An antibody aimed at this ANTAR domain-containing protein from Blastococcus faces a problem of mixed chemistry. The site is built from helices and a short loop, where exposed hydrophobic side chains lie among lysines, arginines and acids. A binder has to cover the nonpolar surface while compensating the charged and polar groups for the water it displaces.

The target sequence is: MVDPTGASEDEVAQLRRELGMVTRQAAHLERALASNRRIGVAVGIVMERHKVTADDAFGVLVKLSMERNEKLRDVAERIVGTGELPRPG

The starting antibody Fv, for which no binding mode can be predicted with confidence, is: VH: QVQLVQSGGGLVQPGGSLRVSCAASGFTFTDNFMDWVRQAPGKGFEWVGRSKAKLLDYTTEYAASVRGRFTISRHTSEDLLYLELNTVKTEDTAVYFCARLEVLLTPKDGTTFGLDIWGQGTMVTVSS VL: DIQMTQSPSSVSASVGDRVIITCRASQGISDSLAWYQQKPGRAPRLLIYDADILQSGVPSRFSGRGSGTEFTLTINSLQPEDFATYYCQQSRSLPYTFGGGTKVEIK

In silico complex, binder last:
């Protein structure tokens, strides 16, 4: 016999947990998309400043990331925010 | 497969020298930063230093505790990483691990860093 | 240098238990936090990087959370192979620094 009250309460609780998980995953993905756009803008800045291809510009960003022990997102945000390339470390 | 195999080590007197070696296989050795990390008996880990990749001319960095006494170098044609321990002290007694620093792509950060492959460790004992 | 403090220093647990290990940084490290598993006489194994991303080949019962200065590693439904010592490590700045470790022991 199904307990209509207990099954209903358990079902609602499970759905709320699942909704919380999906909501957190969606927020994570939205932040990742925003970060990827900013990295793309930073690539464009490097391409123009150094007159190189997008692949070469991405390589410059990765090199800066490695030299400075910084995440690529953080390097990109600084470049986008200042319009300048950080000095190699 | 991808692996790091270490050799060298052993017993050395204070003030002496020895070399630990780390052989890489299964990946492009020159593309990766390579780190040395040590673990004293019964204790946690201490980062020792780094050899950067070919892109950065294999330049090196050291923890303050070993700077000026230890040297990290590579034999790039043989995929070998070296740690030379000079002027050793008893507090240098530890298991020394080489580890590959991998640049890991992530959706939220673009890239991040992780020590994803480790050698088996080499015991260095500094004792008179 | 950024100090990493782990708690507890040890946990006695049974197979099937949920284990939570905490790591605190002395200053903000954003998400630049990794978790490692080490069994006696062995090299560490990377479990989680960037605070919450599971390394390839690591079972999904492992999960990480946190940002800034406080981080947790959770092992849901502990398995016999999970008895080991766990370390957090920050990669925000050099020198990389590790927590003191948490030994997970069979009860």

Residues are numbered sequentially along each chain, not by an antibody convention. None of these antibodies has been made or assayed, so every structure and binding effect is a prediction. Each mutant is built on, and compared with, the best design so far, called the reference.

## Mutant 1: an acid and two light-chain sites

Heavy-chain D109A, combined with light-chain S30R and R92I, ranks lower than the starting design. The mutations remove an acid from CDR-H3, add a positive charge to CDR-L1 and take one from CDR-L3. Neither design is reliably placed on the target, so contacts cannot explain the result.

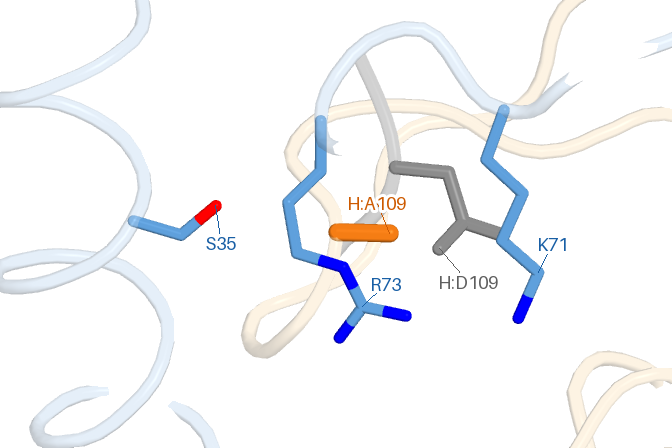
Heavy-chain D109A is shown with the old side chain in gray, the new one in orange, and target S35, K71 and R73 in blue. Dashes in these pictures mark polar contacts in a single prediction; the description keeps to bonds found in a majority of the models.

## Mutant 2: leucine in CDR-H1

Heavy-chain F33L improves predicted binding. A defined complex now emerges, in which the leucine lies against target M66. A smaller hydrophobic side chain may fit beside the methionine more easily than a rigid ring does. This mutant becomes the reference.

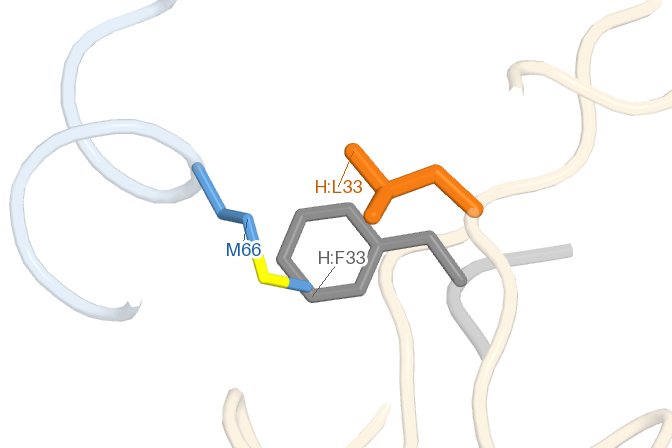
Heavy-chain F33L is shown beside target M66.

## Mutant 3: a ring for threonine

With heavy-chain T111F in CDR-H3, the design ranks far lower. The threonine rests on target L72 and hydrogen-bonds to its backbone, whereas the mutant has no dependable binding mode. Phenylalanine lacks the hydroxyl and is probably too bulky to approach the target's main chain so closely.

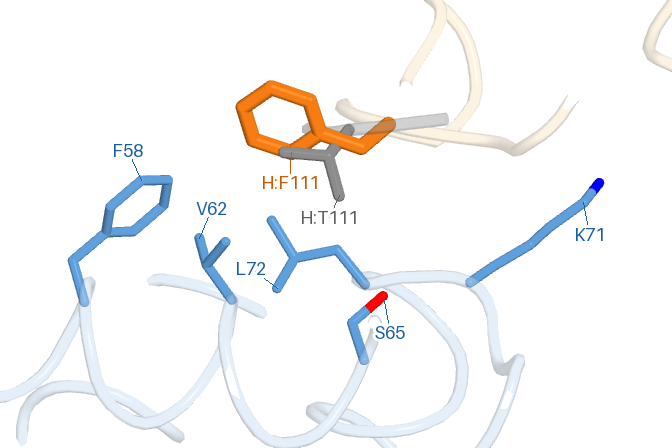
Heavy-chain T111F is shown among target F58, V62, S65, K71 and L72.

## Mutant 4: charge, bulk and flexibility

Heavy-chain K52D and F113W, together with light-chain S30G, sharply reduce predicted binding. In the reference, heavy-chain F113 nestles against target M66, N69 and E70. Heavy-chain K52 only grazes target E67, and light-chain S30 skims target K71 and R73. The mutant cannot be placed with confidence. An oversized ring or a new acid near E67 could be responsible, but the effects cannot be separated.

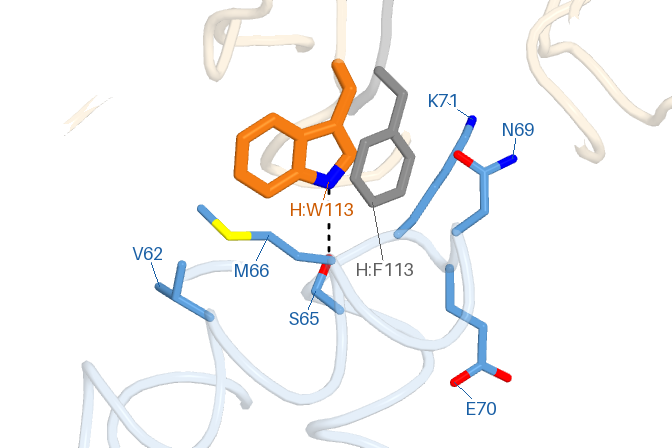
Heavy-chain F113W is shown with target V62, S65, M66, N69, E70 and K71.

## Mutant 5: an added hydroxyl

Heavy-chain F113Y alone ranks lower. The phenylalanine's fit against target M66, N69 and E70 gives way to an uncertain complex. Tyrosine adds only a hydroxyl, which suggests that extra length or polarity is costly here.

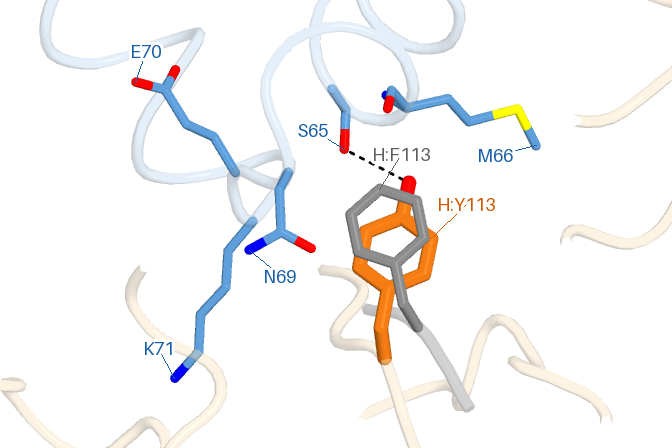
Heavy-chain F113Y is shown with target S65, M66, N69, E70 and K71.

## Mutant 6: arginine and two smaller residues

The combination of heavy-chain K108R with light-chain L33V and I53T ranks higher. The lysine, in CDR-H3, merely brushes target R73. The arginine makes a backbone hydrogen bond to target S35, although its charge lies close to that of target R31. Neither light-chain position has a persistent target contact before or after.

The rest of CDR-H3 also engages more fully. Heavy-chain V103 meets target M66 as heavy-chain L33 draws back, heavy-chain D109 pairs its backbone with that of target L72, and heavy-chain T111 hydrogen-bonds to target S65. This comparison cannot credit any single mutation, and all three pass into the new reference.

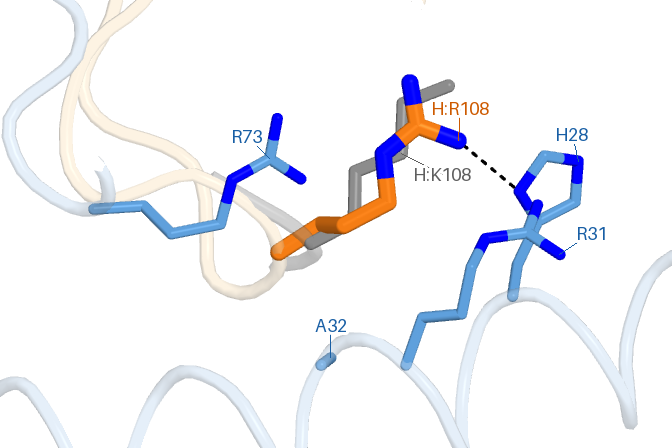
Heavy-chain K108R is shown with target H28, R31, A32 and R73.

## Mutant 7: a more negative surface

Predicted binding is greatly reduced by heavy-chain L105E with light-chain D52E and R92S. In the reference, light-chain R92 forms a salt bridge with target D74, while heavy-chain L105 and light-chain D52 lightly touch target V62 and H28, respectively. No convincing complex remains. Loss of the ion pair and a charge placed beside valine are both plausible causes.

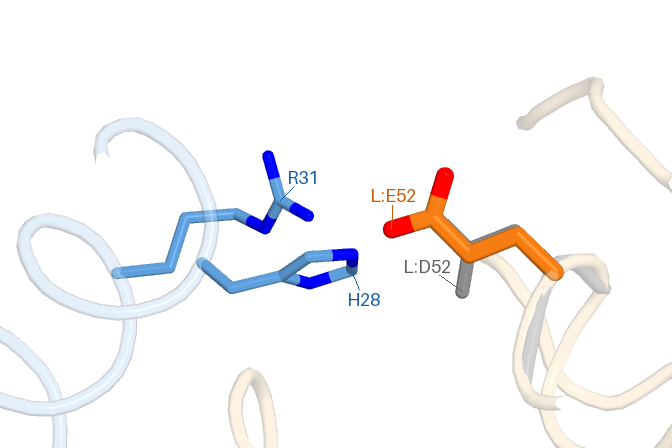
Light-chain D52E is shown near target H28 and R31, with the mutant laid onto the reference's pose.

## Mutant 8: an amide in CDR-H1

Heavy-chain L33Q ranks far lower. Both side chains have only marginal contact with target M66, but the mutant loses interactions elsewhere. Heavy-chain V103 leaves M66, and heavy-chain K52 and D109 lose their hydrogen bonds to the backbones of target E67 and L72. Since leucine outranks both phenylalanine and glutamine, a medium-sized nonpolar group may be needed to support the neighbouring loops.

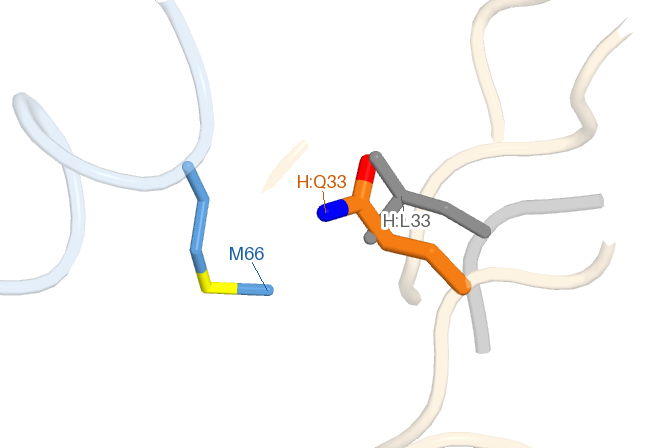
Heavy-chain L33Q is shown beside target M66.

## Mutant 9: valine for aspartate

Heavy-chain D109V strongly reduces predicted binding. The aspartate lies along target K71, forms salt bridges with K71 and R73, and pairs its backbone with those of target L72 and R73. Valine instead makes glancing contact with target A32 and N36, and hydrogen bonds to target S35 and E67 disappear too. New packing against target V62, M66 and K71 does not compensate. The carboxylate appears to hold CDR-H3 in register.

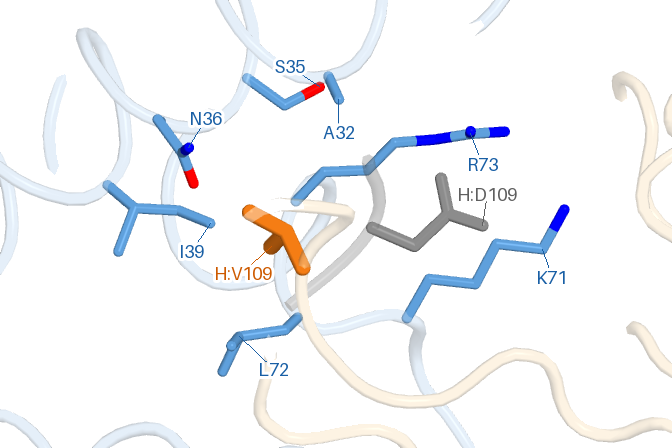
Heavy-chain D109V is shown with target residues including A32, N36, K71, L72 and R73.

## Mutant 10: a side chain for glycine

The heavy-chain G110F mutant ranks lower. Glycine scarcely reaches target I39 and L72, whereas phenylalanine presses against L72 and R73. However, heavy-chain R108 and D109 lose their backbone hydrogen bonds to target S35 and L72, and heavy-chain F113 comes off target M66. The ring seems to gain its contacts by distorting the loop.

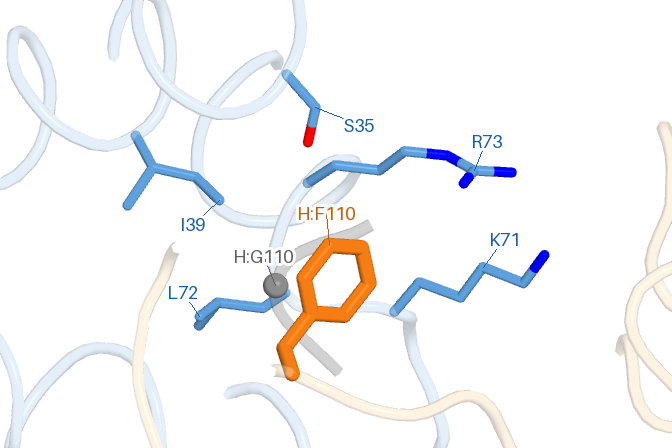
Heavy-chain G110F is shown with target S35, I39, K71, L72 and R73.

## Mutant 11: lysine for arginine

Heavy-chain R108K ranks far below the reference. Lysine only grazes target A32, the backbone hydrogen bond to target S35 is gone, and heavy-chain D109 no longer pairs with target L72. Because the light-chain mutations of mutant 6 remain, this reversal isolates the arginine's value in that background. The charge is unchanged, so the shape or hydrogen bonding of the guanidinium group probably outweighs any repulsion from target R31.

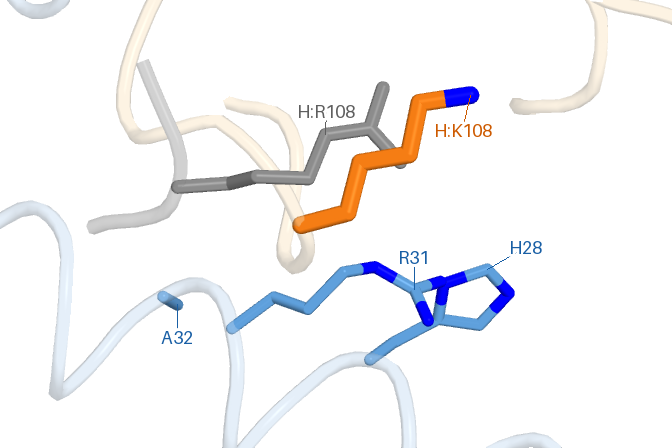
Heavy-chain R108K is shown with target H28, R31 and A32, with the reference laid onto the mutant's pose.

## Mutant 12: three aromatic mutations

When heavy-chain L55F and F113Y join light-chain S32Y, predicted binding is much reduced. Heavy-chain F55 covers target K63 and M66 as leucine does. Heavy-chain Y113 keeps M66 but trades target N69 and E70 for packing and a hydrogen bond at S65. Light-chain Y32 replaces a faint contact at target K71 with packing on E70 and K71 and hydrogen bonds to target D74 and the K71 backbone.

Meanwhile, heavy-chain K52, D109 and T111 lose their hydrogen bonds to target E67, L72 and S65, respectively. The displaced interactions are apparently worth more than the new ones, though no single mutation can be blamed.

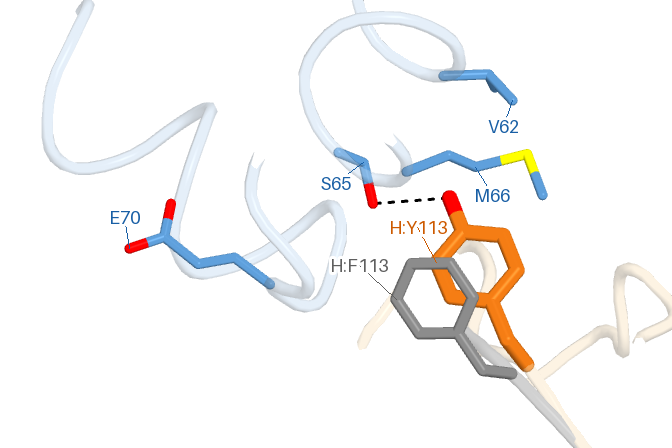
Heavy-chain F113Y is shown with target V62, S65, M66 and E70, with the reference laid onto the mutant's pose.

## Mutant 13: a branch for a ring

Heavy-chain F113I ranks far lower. Without the ring that lies against target M66, N69 and E70, no clear binding mode is found. Taken with the tyrosine result, this suggests that the position needs a flat shape as well as a nonpolar surface.

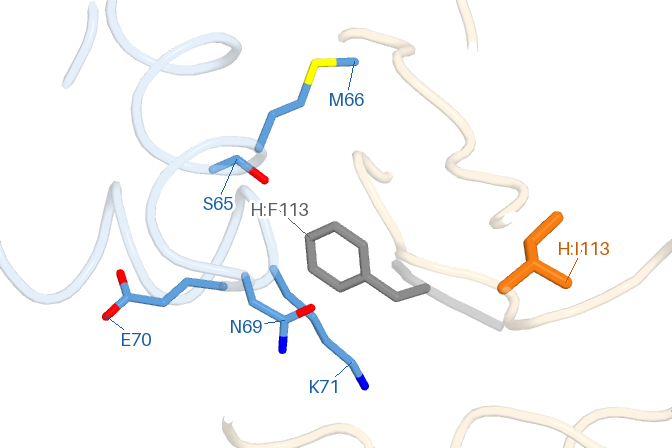
Heavy-chain F113I is shown with target S65, M66, N69, E70 and K71.

## Mutant 14: a more positive surface

Heavy-chain L56R with light-chain S32N and S93R greatly reduces predicted binding. The leucine, in CDR-H2, sits against target K63, M66 and E67, while the serines just reach target K71 and N69. The mutant's placement is unreliable. Arginine may be unwelcome beside K63 and M66, but the light-chain mutations could also contribute.

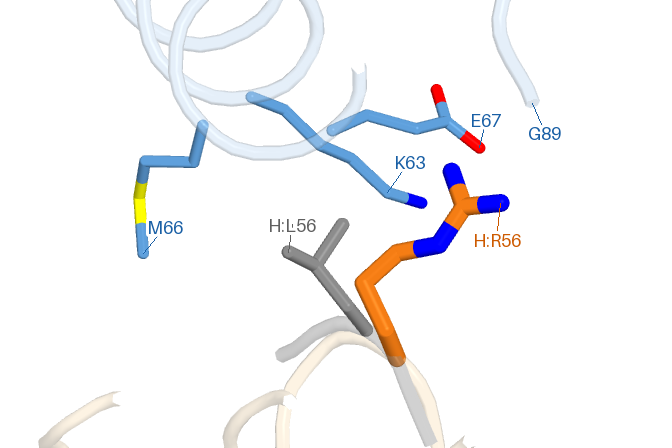
Heavy-chain L56R is shown with target K63, M66, E67 and G89, with the mutant laid onto the reference's pose.

## Mutant 15: aspartate for leucine

With heavy-chain L105D, the design ranks much lower. Leucine lightly touches target V62, and aspartate finds no lasting partner. Heavy-chain D109 gains a backbone hydrogen bond to target S35 but loses its main-chain pairing with target L72 and R73, and heavy-chain K52 releases target E67. A carboxylate may shun this nonpolar patch and pull the loop out of position.

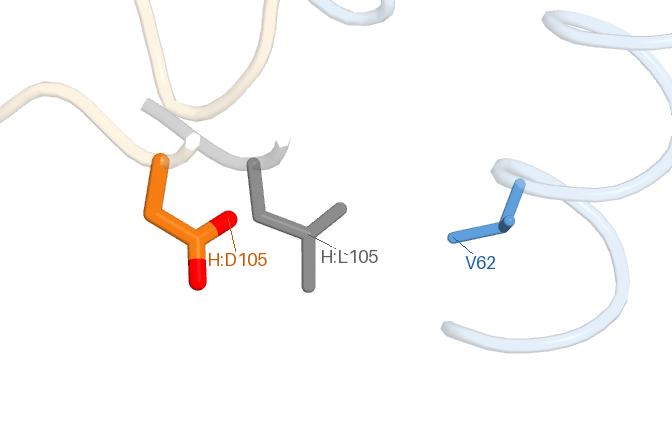
Heavy-chain L105D is shown beside target V62.

## Mutant 16: isoleucine for glycine

Heavy-chain G114I improves predicted binding and is kept. Neither residue has a sustained contact with the target, but neighbouring heavy-chain F113 now also lies against target S65, and light-chain D52 hydrogen-bonds to target H28. The effect is presumably indirect, perhaps because isoleucine restricts CDR-H3 to a suitable conformation.

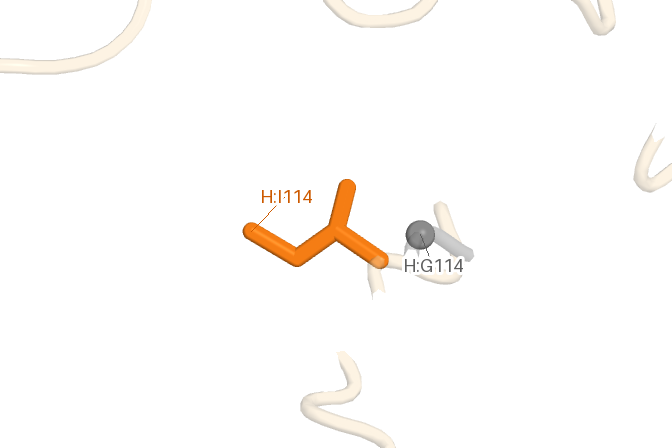
Heavy-chain G114I is shown with no target residue near enough to be drawn.

## What the site asks of a binder

The best design carries heavy-chain F33L, K108R and G114I with light-chain L33V and I53T. It ranks far higher than the start, and its interface is predicted with moderate confidence.

Its sequence is: VH: QVQLVQSGGGLVQPGGSLRVSCAASGFTFTDNLMDWVRQAPGKGFEWVGRSKAKLLDYTTEYAASVRGRFTISRHTSEDLLYLELNTVKTEDTAVYFCARLEVLLTPRDGTTFILDIWGQGTMVTVSS VL: DIQMTQSPSSVSASVGDRVIITCRASQGISDSVAWYQQKPGRAPRLLIYDADTLQSGVPSRFSGRGSGTEFTLTINSLQPEDFATYYCQQSRSLPYTFGGGTKVEIK

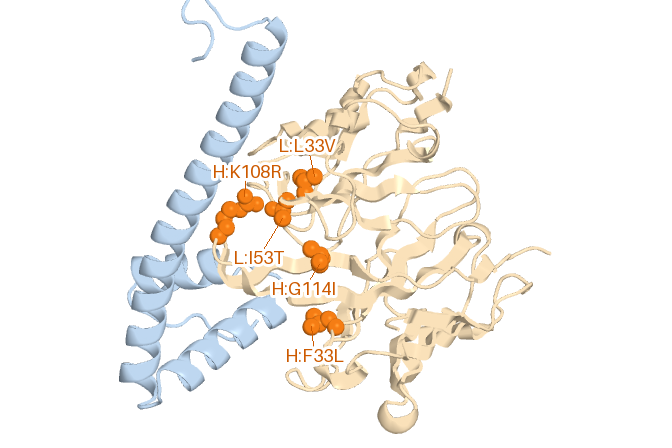
The final complex is shown with the target in pale blue, the binder in pale orange, and side chains that differ from the start as orange spheres.

The predictions favor a CDR-H3 that follows the target's main chain at L72 and R73. In the heavy chain, this means aspartate at 109 to pair with target K71 and R73, glycine at 110, and a small hydrogen-bonding threonine at 111. Arginine at 108 lies against target H28 and R31, and phenylalanine at 113 covers target S65, M66, N69 and E70. Aliphatic heavy-chain L55, L56, V103 and L105 meet the target helix around F58, K63 and M66, while heavy-chain L33 and I114 seem to help indirectly.

Polar partners surround this core, though their individual contributions are untested. Light-chain D31 and D50 pair with target K71, light-chain R92 pairs with target D74, and heavy-chain R50 and light-chain S91 and Y96 hydrogen-bond to target N69.

The predictions disfavor polar or charged replacements for the heavy-chain leucines, rings at heavy-chain 110 and 111, and extra contacts gained at the expense of the backbone pairing with target L72.